# Mutating a nanobody against hydroxyisourate hydrolase

Target, hydroxyisourate hydrolase from Actinomycetes: MVLSVEVVDCSFGMAAADVGVVLTRQVGLRWRELASGRTGTDGRLAIWTEPTIDAGIYQLAVDLDGYYSILGAVPLHPRAVVEFRVADPDADLHLPLMVTSNSYLSYRGCG

Starting nanobody, numbered sequentially along its chain: QVQLQESGGGLVQPGGSLRLSCAASGTSSLSDFGGWYRQAPGKERELVASILGEDNPDYAESVEGRFTISRDNVKNTLYLQMNSLKPEDTAMYYCRDLFRDSWGQGTQVTVSS

Computed backbone of the complex, before any changes:
């Protein structure tokens, strides 16, 4: 199963490159780091590429402070945090994130 | 660029304690999304403890109850208090800023009788 992230900067109509991303899973009352990475020049990152993933509740954290500091801006949200469910351990997921300095929008991408 | 500096490593007897520090220079997320990792000779680098934007830090099973990760947001510094040290804890210890994918140079911890 592949879990992929795409970050699009809607203020400038371009892919958000070199954006830090951390994937965590809920384990009891704690969150466990599973993977981390940075978006490529196309704004994409395949953050999980193992054959399967445990079903459960996950969070994707995206470093907006880091991205916008290079652009000379201070974003309203220092990071975007998206909590989502994995129900089918074998099914691919694509999670686009549209960002501006004052907002972010997350949804499940169609493939 | 973020630069990370570890300190506090050394030689200690079994049952002893050490406190590691990691200071960040530059723009950093170390105190929000940071962790301690270790690598023993001939082994892969492994997670020891991490702060992942939550009040409830995560620990490797082998160190839970003995090690405590903490942070100082004002100083942008990450700490690892290591108690009840065992020879198996001997390794090079690294701090990491997860968002920036930045690593420190490491500090050696050696536990020997």
């Amino acid at each position: 199963m592949v879990l992929s992230v795409e970050v699009v900067d809607c203020s400038f109509g371009m892919a958000a490159a070199d954006v830090g991303v951390v994937l965590t899973r809920q384990v009891g009352l704690r969150w466990r780091e599973l993977a981390s990475g940075r978006t490529g020049t196309d704004g994409r990152l395949a953050i999980w590429t193992e054959p399967t993933i445990d079903a459960g509740i996950y969070q994707l954290a995206v470093d907006l402070d880091g991205y916008y500091s290079i652009l000379g801006a201070v974003p309203l949200h220092p990071r975007a945090v998206v909590e989502f469910r994995v129900a089918d351990p074998d099914a691919d997921l694509h999670l686009p994130l549209m960002v501006t300095s004052n907002s972010y929008l997350s949804y499940r991408g169609c493939g | 660029q973020v630069q990370l500096q570890e300190s506090g490593g050394g030689l200690v007897q079994p049952g002893g304690s050490l406190r590691l520090s990691c200071a960040a220079s530059g723009t950093s997320s170390l105190s929000d999304f940071g962790g301690w990792y270790r690598q023993a000779p001939g082994k892969e680098r492994e997670l020891v403890a991490s702060i992942l934007g939550e009040d409830n830090p995560d620990y490797a099973e082998s160190v839970e109850g003995r090690f405590t990760i903490s942070r100082d947001n004002v100083k942008n510094t990450l700490y690892l208090q290591m108690n009840s040290l065992k020879p198996e804890d001997t390794a090079m210890y690294y701090c990491r800023d997860l968002f920036r994918d930045s690593w420190g140079q490491g500090t050696q911890v050696t536990v020997s009788s």

All structures and binding changes described here were computed by a model, and none was measured.

## Design 1: E54D/F99Y

The starting nanobody was the first template. E54D shortened Glu54 in CDR2, which grazed target Trp31 and Gln59. F99Y added a hydroxyl to Phe99 in CDR3, which lay against target Gly20, Val21, Val22, Ala61, Val62 and Asp63 and hydrogen-bonded through its backbone to Arg38.

The pair was predicted to bind far more loosely and was dropped. No reliable binding geometry emerged. A hydroxyl may be costly to bury in that largely nonpolar patch, although the two mutations were not separated.

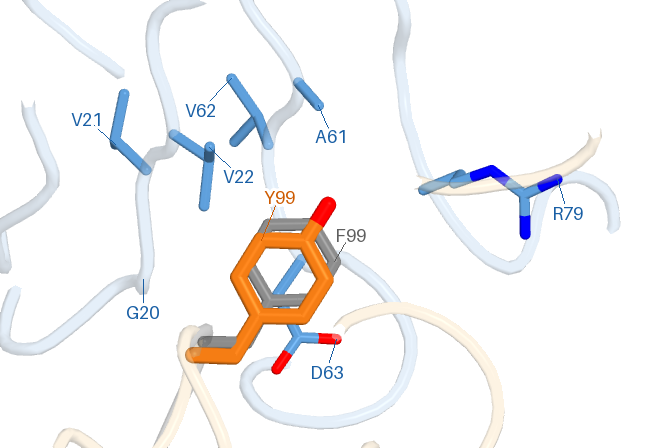
F99Y beside target Val22, Ala61 and Asp63, with the old side chain gray, the new one orange and target residues blue. The close-ups each come from a single predicted structure, whose polar contacts are dashed; only those that persist from model to model count as bonds in the text.

## Design 2: P57L

P57L replaced a CDR2 proline that only brushed target Arg30. The mutant showed enhanced predicted binding and became the template.

Leu57 itself only skimmed target Arg30 and Trp31, but its neighbours shifted. Binder Asn56 traded a hydrogen bond to the target's Leu29 backbone for packing against Trp31, and binder Asp58 gained a hydrogen bond to the target's Glu33 backbone. Removing the rigid proline probably let this segment settle differently.

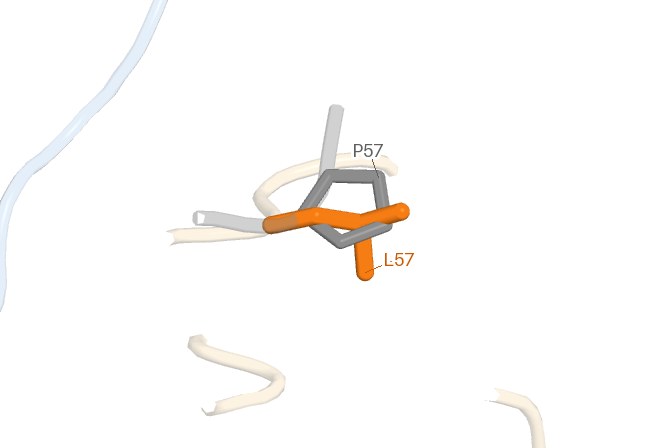
P57L, with no target residue near enough to be drawn.

## Design 3: D58R

D58R reversed the charge of binder Asp58, which rested against target Arg32 and bonded to the Glu33 backbone. What followed was a large impairment of predicted binding, so the template stood.

The model could not place this variant with confidence. Repulsion between the new arginine and target Arg32 is a plausible cause.

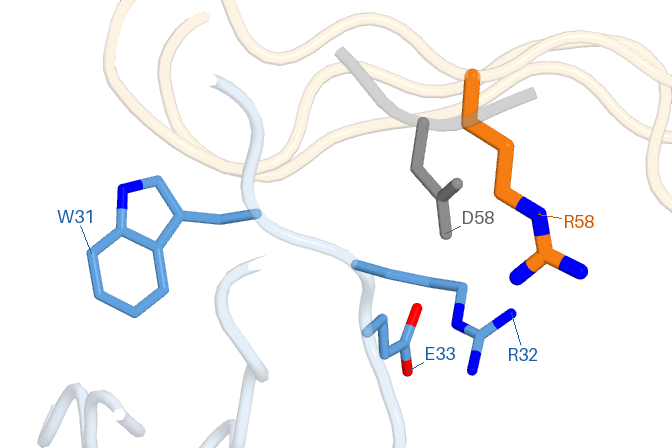
D58R beside target Trp31, Arg32 and Glu33.

## Design 4: F33L/F99N

F33L removed a CDR1 ring that contacted target Val22, Ala61 and Arg79, while F99N put a small amide in place of the ring covering the Val22 and Ala61 patch. Owing to the pair, the modelled complex weakened greatly, and neither was kept.

No dependable pose was found. Losing both rings presumably removed much of the nonpolar contact holding the partners together.

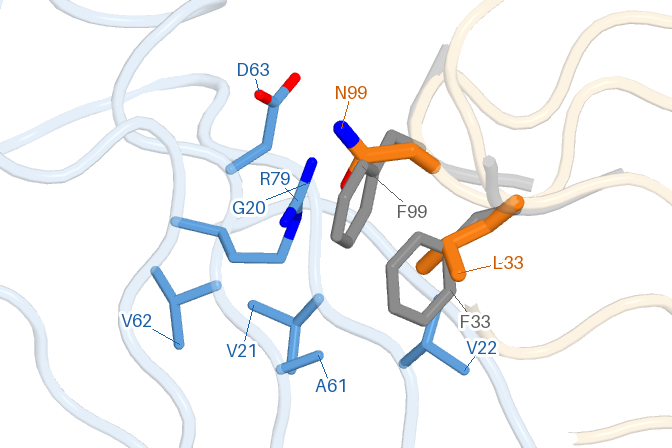
F33L/F99N laid onto the template's pose, near target Val22, Ala61, Asp63 and Arg79.

## Design 5: F99L

F99L exchanged the same CDR3 ring, spread over target Gly20 to Val22 and Ala61 to Asp63, for a smaller hydrophobic group. It was flagged as probably looser than the template and set aside.

Leu99 kept the backbone bond to target Arg38 but no longer reached Gly20 or Val62. Binder Phe33 also lost target Val22, and binder Asp58 its bond to Glu33, despite some new packing on target Arg79 and Asp63. Hydrophobicity alone seemed insufficient, with the patch favoring phenylalanine's broad, flat shape.

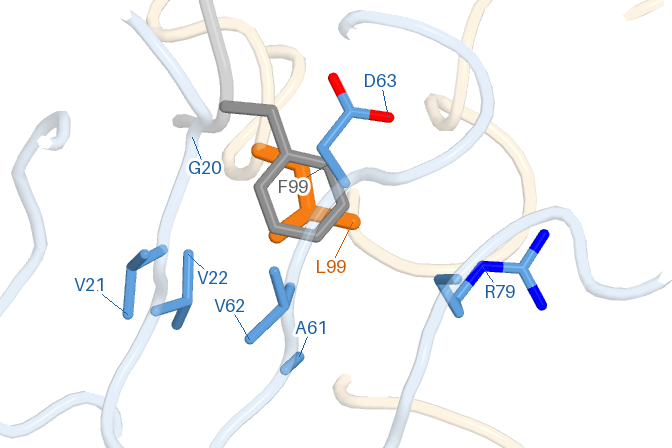
F99L among target Gly20, Val21, Val22, Ala61, Val62 and Asp63.

## Design 6: L52K

L52K introduced a charge at Leu52 in CDR2, which nestled against target Thr24, Arg32 and Glu33. The mutant's predicted binding was sharply diminished, and leucine stayed.

The model found no convincing placement. Target Glu33 might look like a partner for lysine, but Arg32 is adjacent, and leucine probably used the nonpolar stems of these residues. Charged residues can offer a hydrophobic surface too.

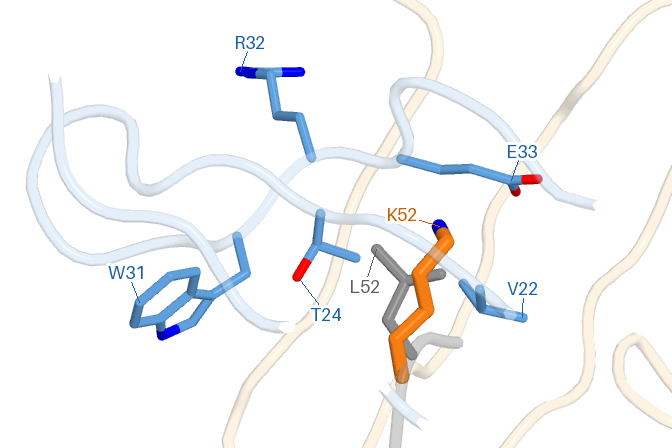
L52K beside target Thr24, Trp31, Arg32 and Glu33.

## Design 7: S50W

S50W enlarged Ser50 in CDR2, which lightly touched target Glu33. The change impaired predicted binding and was not carried forward.

Trp50 made no lasting target contact. Binder Tyr37 and Asp58 lost their hydrogen bonds to target Glu33, and Asp58 also lost its packing on Arg32. New contacts elsewhere, to target Ser69, Arg79 and Trp31, did not compensate. The bulky indole probably disturbed the arrangement around Glu33.

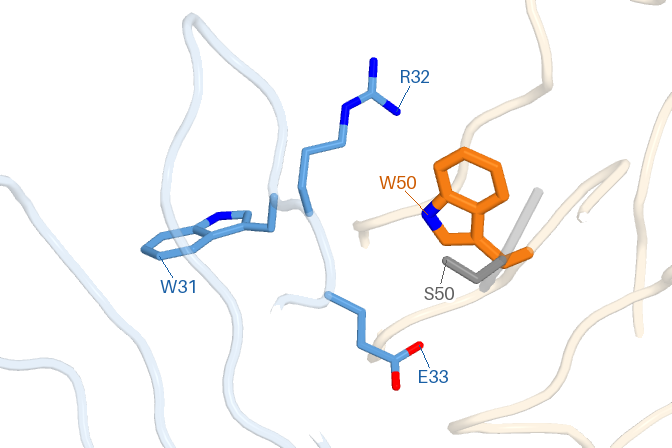
S50W near target Trp31, Arg32 and Glu33.

## Design 8: L52F/N56H/D58S

This design altered three CDR2 residues: Leu52, against target Thr24, Arg32 and Glu33; Asn56, against Trp31; and Asp58, against Arg32 and the Glu33 backbone. With these mutations the computed complex weakened greatly, and the template was retained.

Phe52 reached target Val22 but left Arg32, while His56 hydrogen-bonded to target Trp31 and Gln59. Ser58 kept only glancing contacts, and binder Leu98 lost target Glu33. The losses around Arg32 and Glu33 apparently outweighed the new bonds.

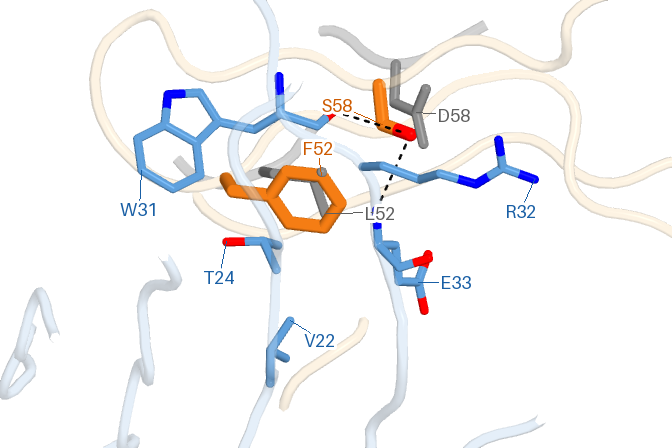
L52F and D58S near target Val22, Thr24, Arg32 and Glu33.

## Design 9: D58W

D58W put an indole where binder Asp58 met target Arg32 and the Glu33 backbone. Its predicted binding was about indistinguishable from the template's, so aspartate stayed.

Trp58 still lay against Arg32 but lacked the hydrogen bond, while binder Asn56 gained one to the target's Trp31 backbone. Aromatic rings pair well with arginine, which may explain why a negative charge was dispensable here.

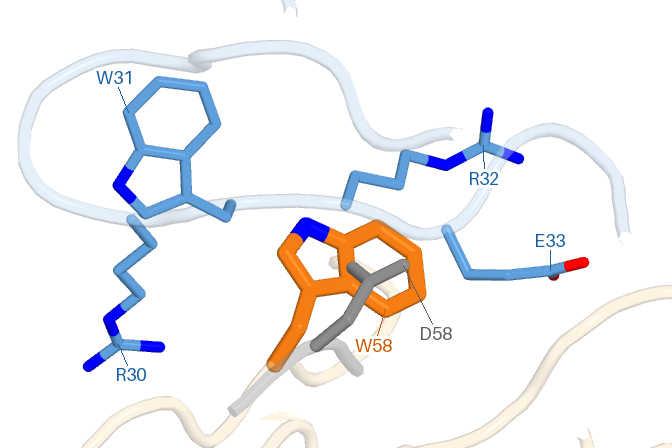
D58W beside target Arg30, Trp31, Arg32 and Glu33.

## Design 10: F33L/R100N

F33L trimmed the binder ring touching target Val22, Ala61 and Arg79, and R100N replaced a CDR3 arginine salt-bridged to target Asp63. The mutant had diminished predicted binding and was discarded.

Leu33 retained only Val22, and Asn100 merely grazed target Arg38 and Asp63. Binder Asp32 and Phe99 gained packing on target Arg79, but Asp58 lost its bond to the Glu33 backbone. Reduced packing, the missing salt bridge or both could be responsible.

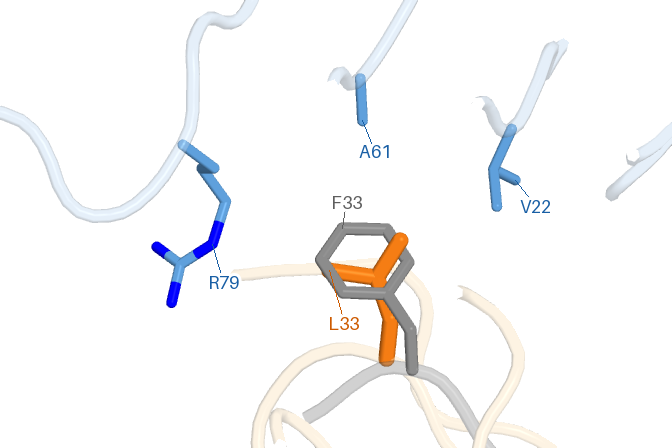
F33L beside target Val22, Ala61 and Arg79.

## Design 11: L52I/N56L/R96Y

The binder was changed at Leu52, which contacted target Thr24, Arg32 and Glu33; at Asn56, which leaned on Trp31; and at Arg96 in CDR3, which hydrogen-bonded to target Ser36. Severe impairment of predicted binding followed, and all three mutations were dropped.

Without a trustworthy pose, the contacts could not show which mattered most. Even isoleucine might contribute, since it branches closer to the backbone than leucine.

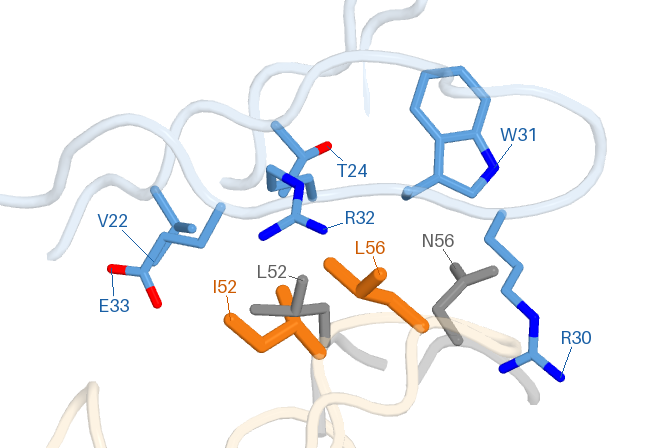
L52I and N56L near target Thr24, Trp31, Arg32 and Glu33.

## Design 12: D58Y/D101F

Two binder aspartates became aromatic: Asp58, which engaged target Arg32 and Glu33, and Asp101 in CDR3, which skimmed target Arg38. Owing to the pair, the predicted complex weakened greatly, leaving the template unchanged.

No reliable structure of the complex resulted. The tolerance for Trp58 casts some suspicion on D101F, but tyrosine need not behave like tryptophan.

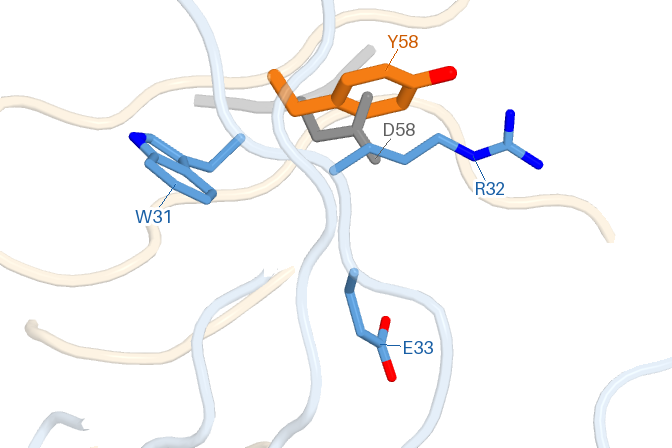
D58Y beside target Trp31, Arg32 and Glu33.

## Design 13: S50K/D58H/F99N

These mutations replaced binder Ser50, at the edge of target Glu33; Asp58, on Arg32 and Glu33; and Phe99, on the patch around Val22 and Ala61. The design was flagged as probably far looser than the template and was rejected.

The model settled on no clear pose. Losing Phe99 is a likely contributor, given that even leucine fell short there, though the CDR2 mutations may have added to the cost.

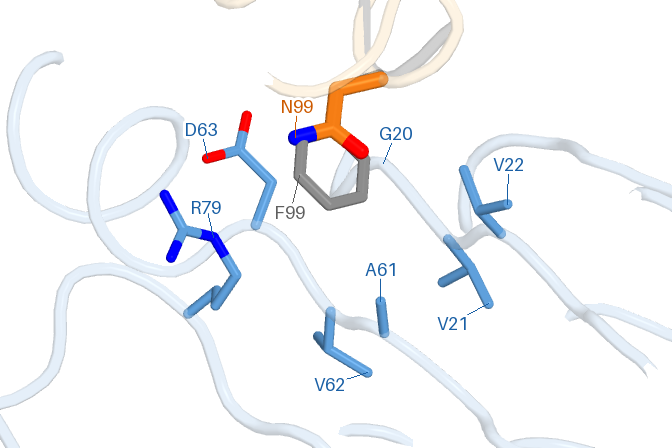
F99N laid onto the template's pose, among target Val22, Ala61, Val62 and Asp63.

## Design 14: F33Y/E54G

F33Y added a hydroxyl to the binder ring contacting target Val22, Ala61 and Arg79. E54G removed the side chain of binder Glu54, which by now had no steady partner on the target. Predicted binding was enhanced, and this mutant, still carrying P57L, became the template.

Tyr33 kept the same partners and Gly54 found none, so the contacts did not explain the gain. Glycine may have eased a turn in CDR2, but neither mutation was tried alone.

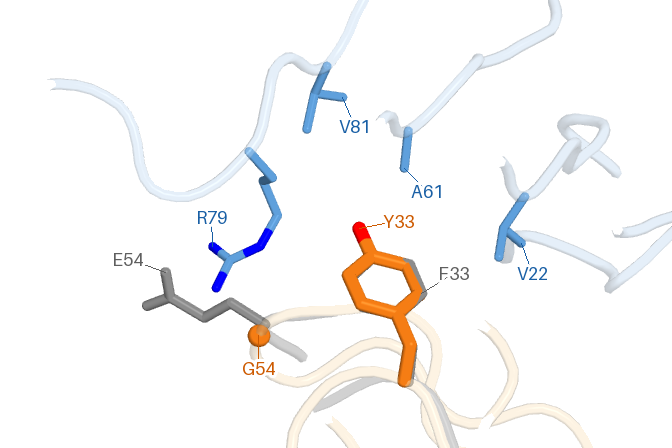
F33Y/E54G with target Val22, Ala61, Arg79 and Val81.

## Design 15: N56Q

N56Q lengthened binder Asn56, which in this template only brushed target Trp31. What followed was impaired predicted binding, and the template stood.

Gln56 both packed against Trp31 and hydrogen-bonded to it, so the contacts did not account for the loss. An added hydrogen bond does not guarantee a better prediction.

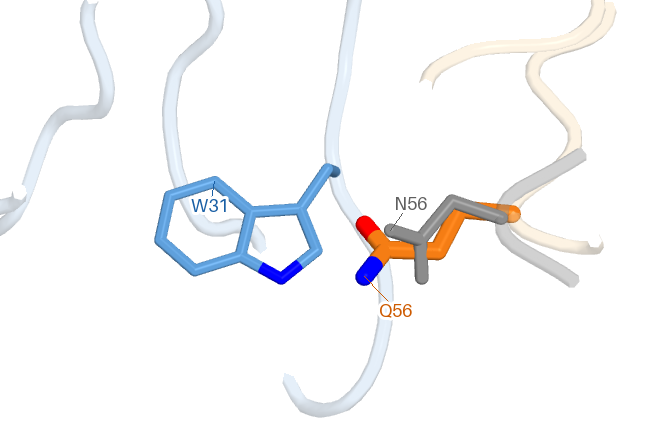
N56Q beside target Trp31.

## Design 16: S50R/L52R/R96S

Arginines replaced binder Ser50, now hydrogen-bonded to target Glu33, and Leu52, which lay on Thr24, Arg32 and Glu33. R96S shortened the side chain bonded to target Ser36. With this set the modelled complex weakened greatly, and it was abandoned.

No credible pose remained. Two long cations near target Arg32 probably brought crowding and repulsion, in keeping with S50W and L52K, although R96S may also have mattered.

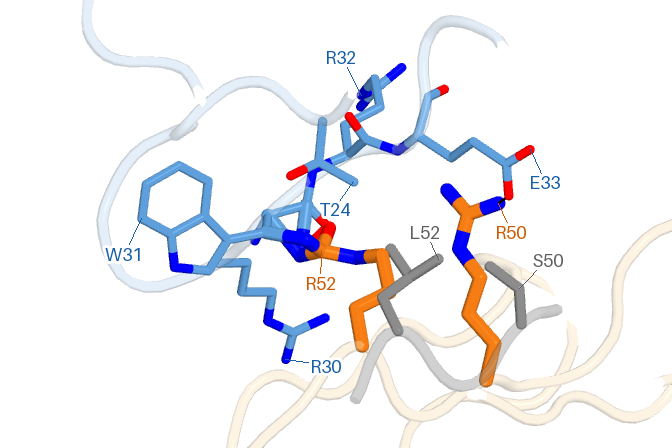
S50R and L52R near target Thr24, Trp31, Arg32 and Glu33.

## Design 17: L57R/D58V/Y59N

Three consecutive CDR2 residues changed. Leu57 and Tyr59 grazed target Trp31 and Arg32, respectively, while Asp58 packed and salt-bridged with Arg32 and bonded to the Glu33 backbone. The design was predicted to be far looser and was not kept.

Arg57 and Asn59 had no stable target contacts, Val58 only brushed Trp31, and binder Ser50 lost its bond to Glu33. The likeliest reason is that this segment gave up target Arg32 and Glu33 with nothing in exchange.

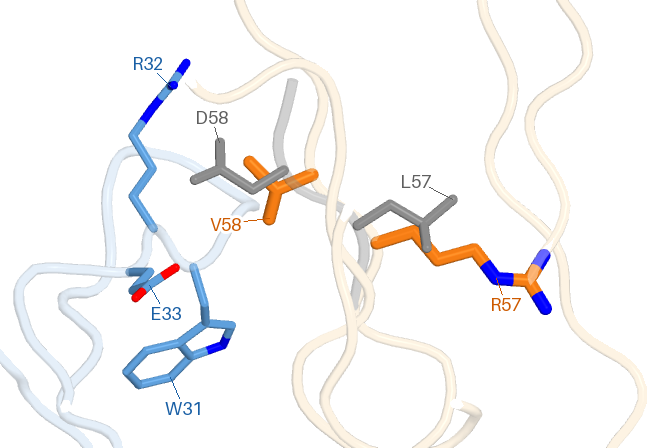
L57R and D58V near target Trp31, Arg32 and Glu33.

## Design 18: D32P/G34M/N56Q

In CDR1, D32P replaced an aspartate salt-bridged to target Arg79, and G34M enlarged a glycine with no steady target contact. N56Q again extended the residue skimming target Trp31. The mutant's predicted binding was enhanced, and it became the template.

Pro32 and binder Phe99 packed against target Arg79, and the backbone of binder Gly53 hydrogen-bonded to it. Binder Gln56 and Leu52 lay against target Trp31. Binder Ser50 lost its bond to target Glu33, and Arg100 its salt bridge to Asp63.

Because N56Q alone had been unfavorable, the gain probably depended on one or both CDR1 mutations. Proline may have stiffened the loop, or methionine may have supported it from within the nanobody.

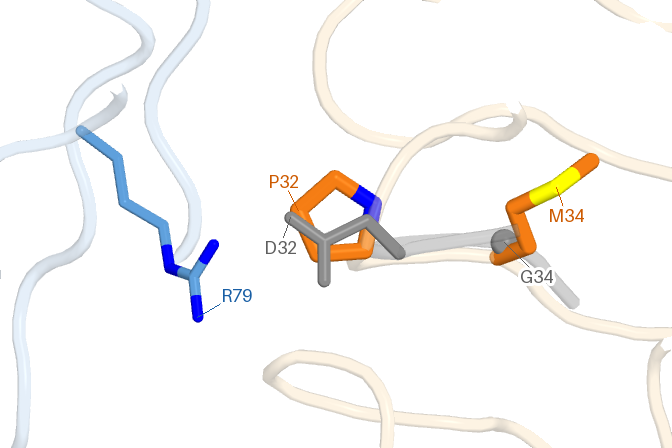
D32P and G34M with target Arg79.

## Design 19: S50R/F99W

The binder was enlarged at Ser50, again only just touching target Glu33, and at Phe99, whose patch around target Val22 and Ala61 now included Arg79. A large impairment of predicted binding followed, and the template was retained.

The variant could not be positioned reliably. Tryptophan may be too large for the patch, or arginine too bulky at position 50.

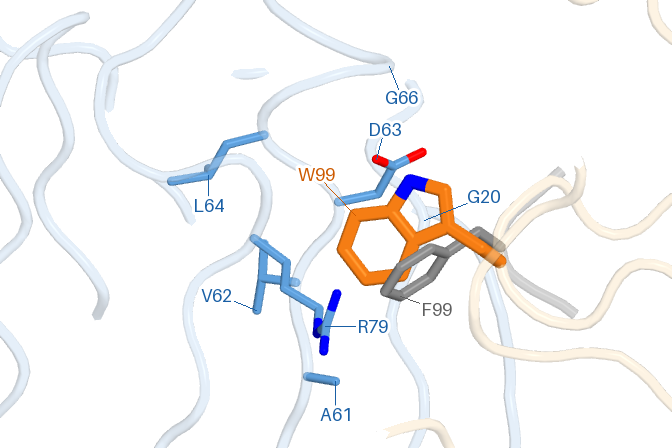
F99W laid onto the template's pose, near target Gly20, Ala61, Val62, Asp63 and Arg79.

## The final nanobody: D32P/F33Y/G34M/E54G/N56Q/P57L

Design 18 was the best overall, with a confidently modelled interface and far better predicted binding than the start.

Final sequence: QVQLQESGGGLVQPGGSLRLSCAASGTSSLSPYMGWYRQAPGKERELVASILGGDQLDYAESVEGRFTISRDNVKNTLYLQMNSLKPEDTAMYYCRDLFRDSWGQGTQVTVSS

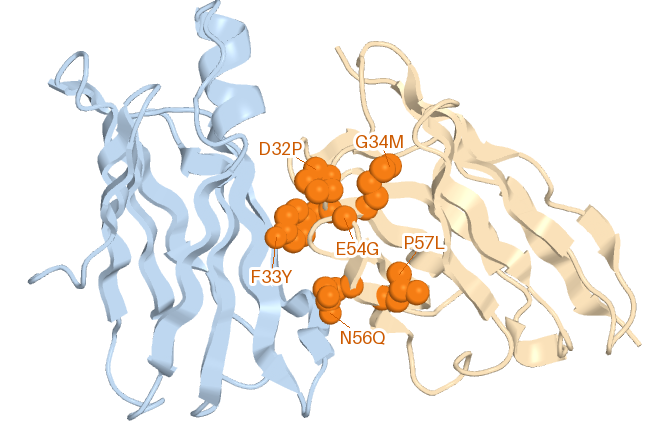
The final complex, with the target pale blue, the binder pale orange and side chains that differ from the start as orange spheres.

## What this target wants from a binder

The predictions favored aromatic cover for the target strands around Val22 and Ala61. Binder Phe99 was central, and every design replacing it fared worse, although only leucine was tried alone. Beside it, binder position 33 suited phenylalanine or tyrosine, and Leu98 added packing. Target Arg79 was met by packing from Pro32 and Phe99 and a backbone bond from Gly53, with no need for the original salt bridge.

Along target Arg30 to Glu33, the predictions favored leucine at binder position 52, a small serine at 50, and a residue at 58 able to engage Arg32, either aspartate or, about equally, tryptophan. Leucine was preferred to proline at 57, while glutamine at 56 was accepted only alongside the CDR1 mutations. Binder Tyr37, Glu64 and Arg96 supplied polar links to target Glu33, Arg30 and Ser36, respectively, though none was tested alone.

The changes to avoid, on these predictions, were positive charge at binder positions 52 and 58, bulk at 50, and loss of Phe99. The favored designs left the main contact residues in place and adjusted the loops around them.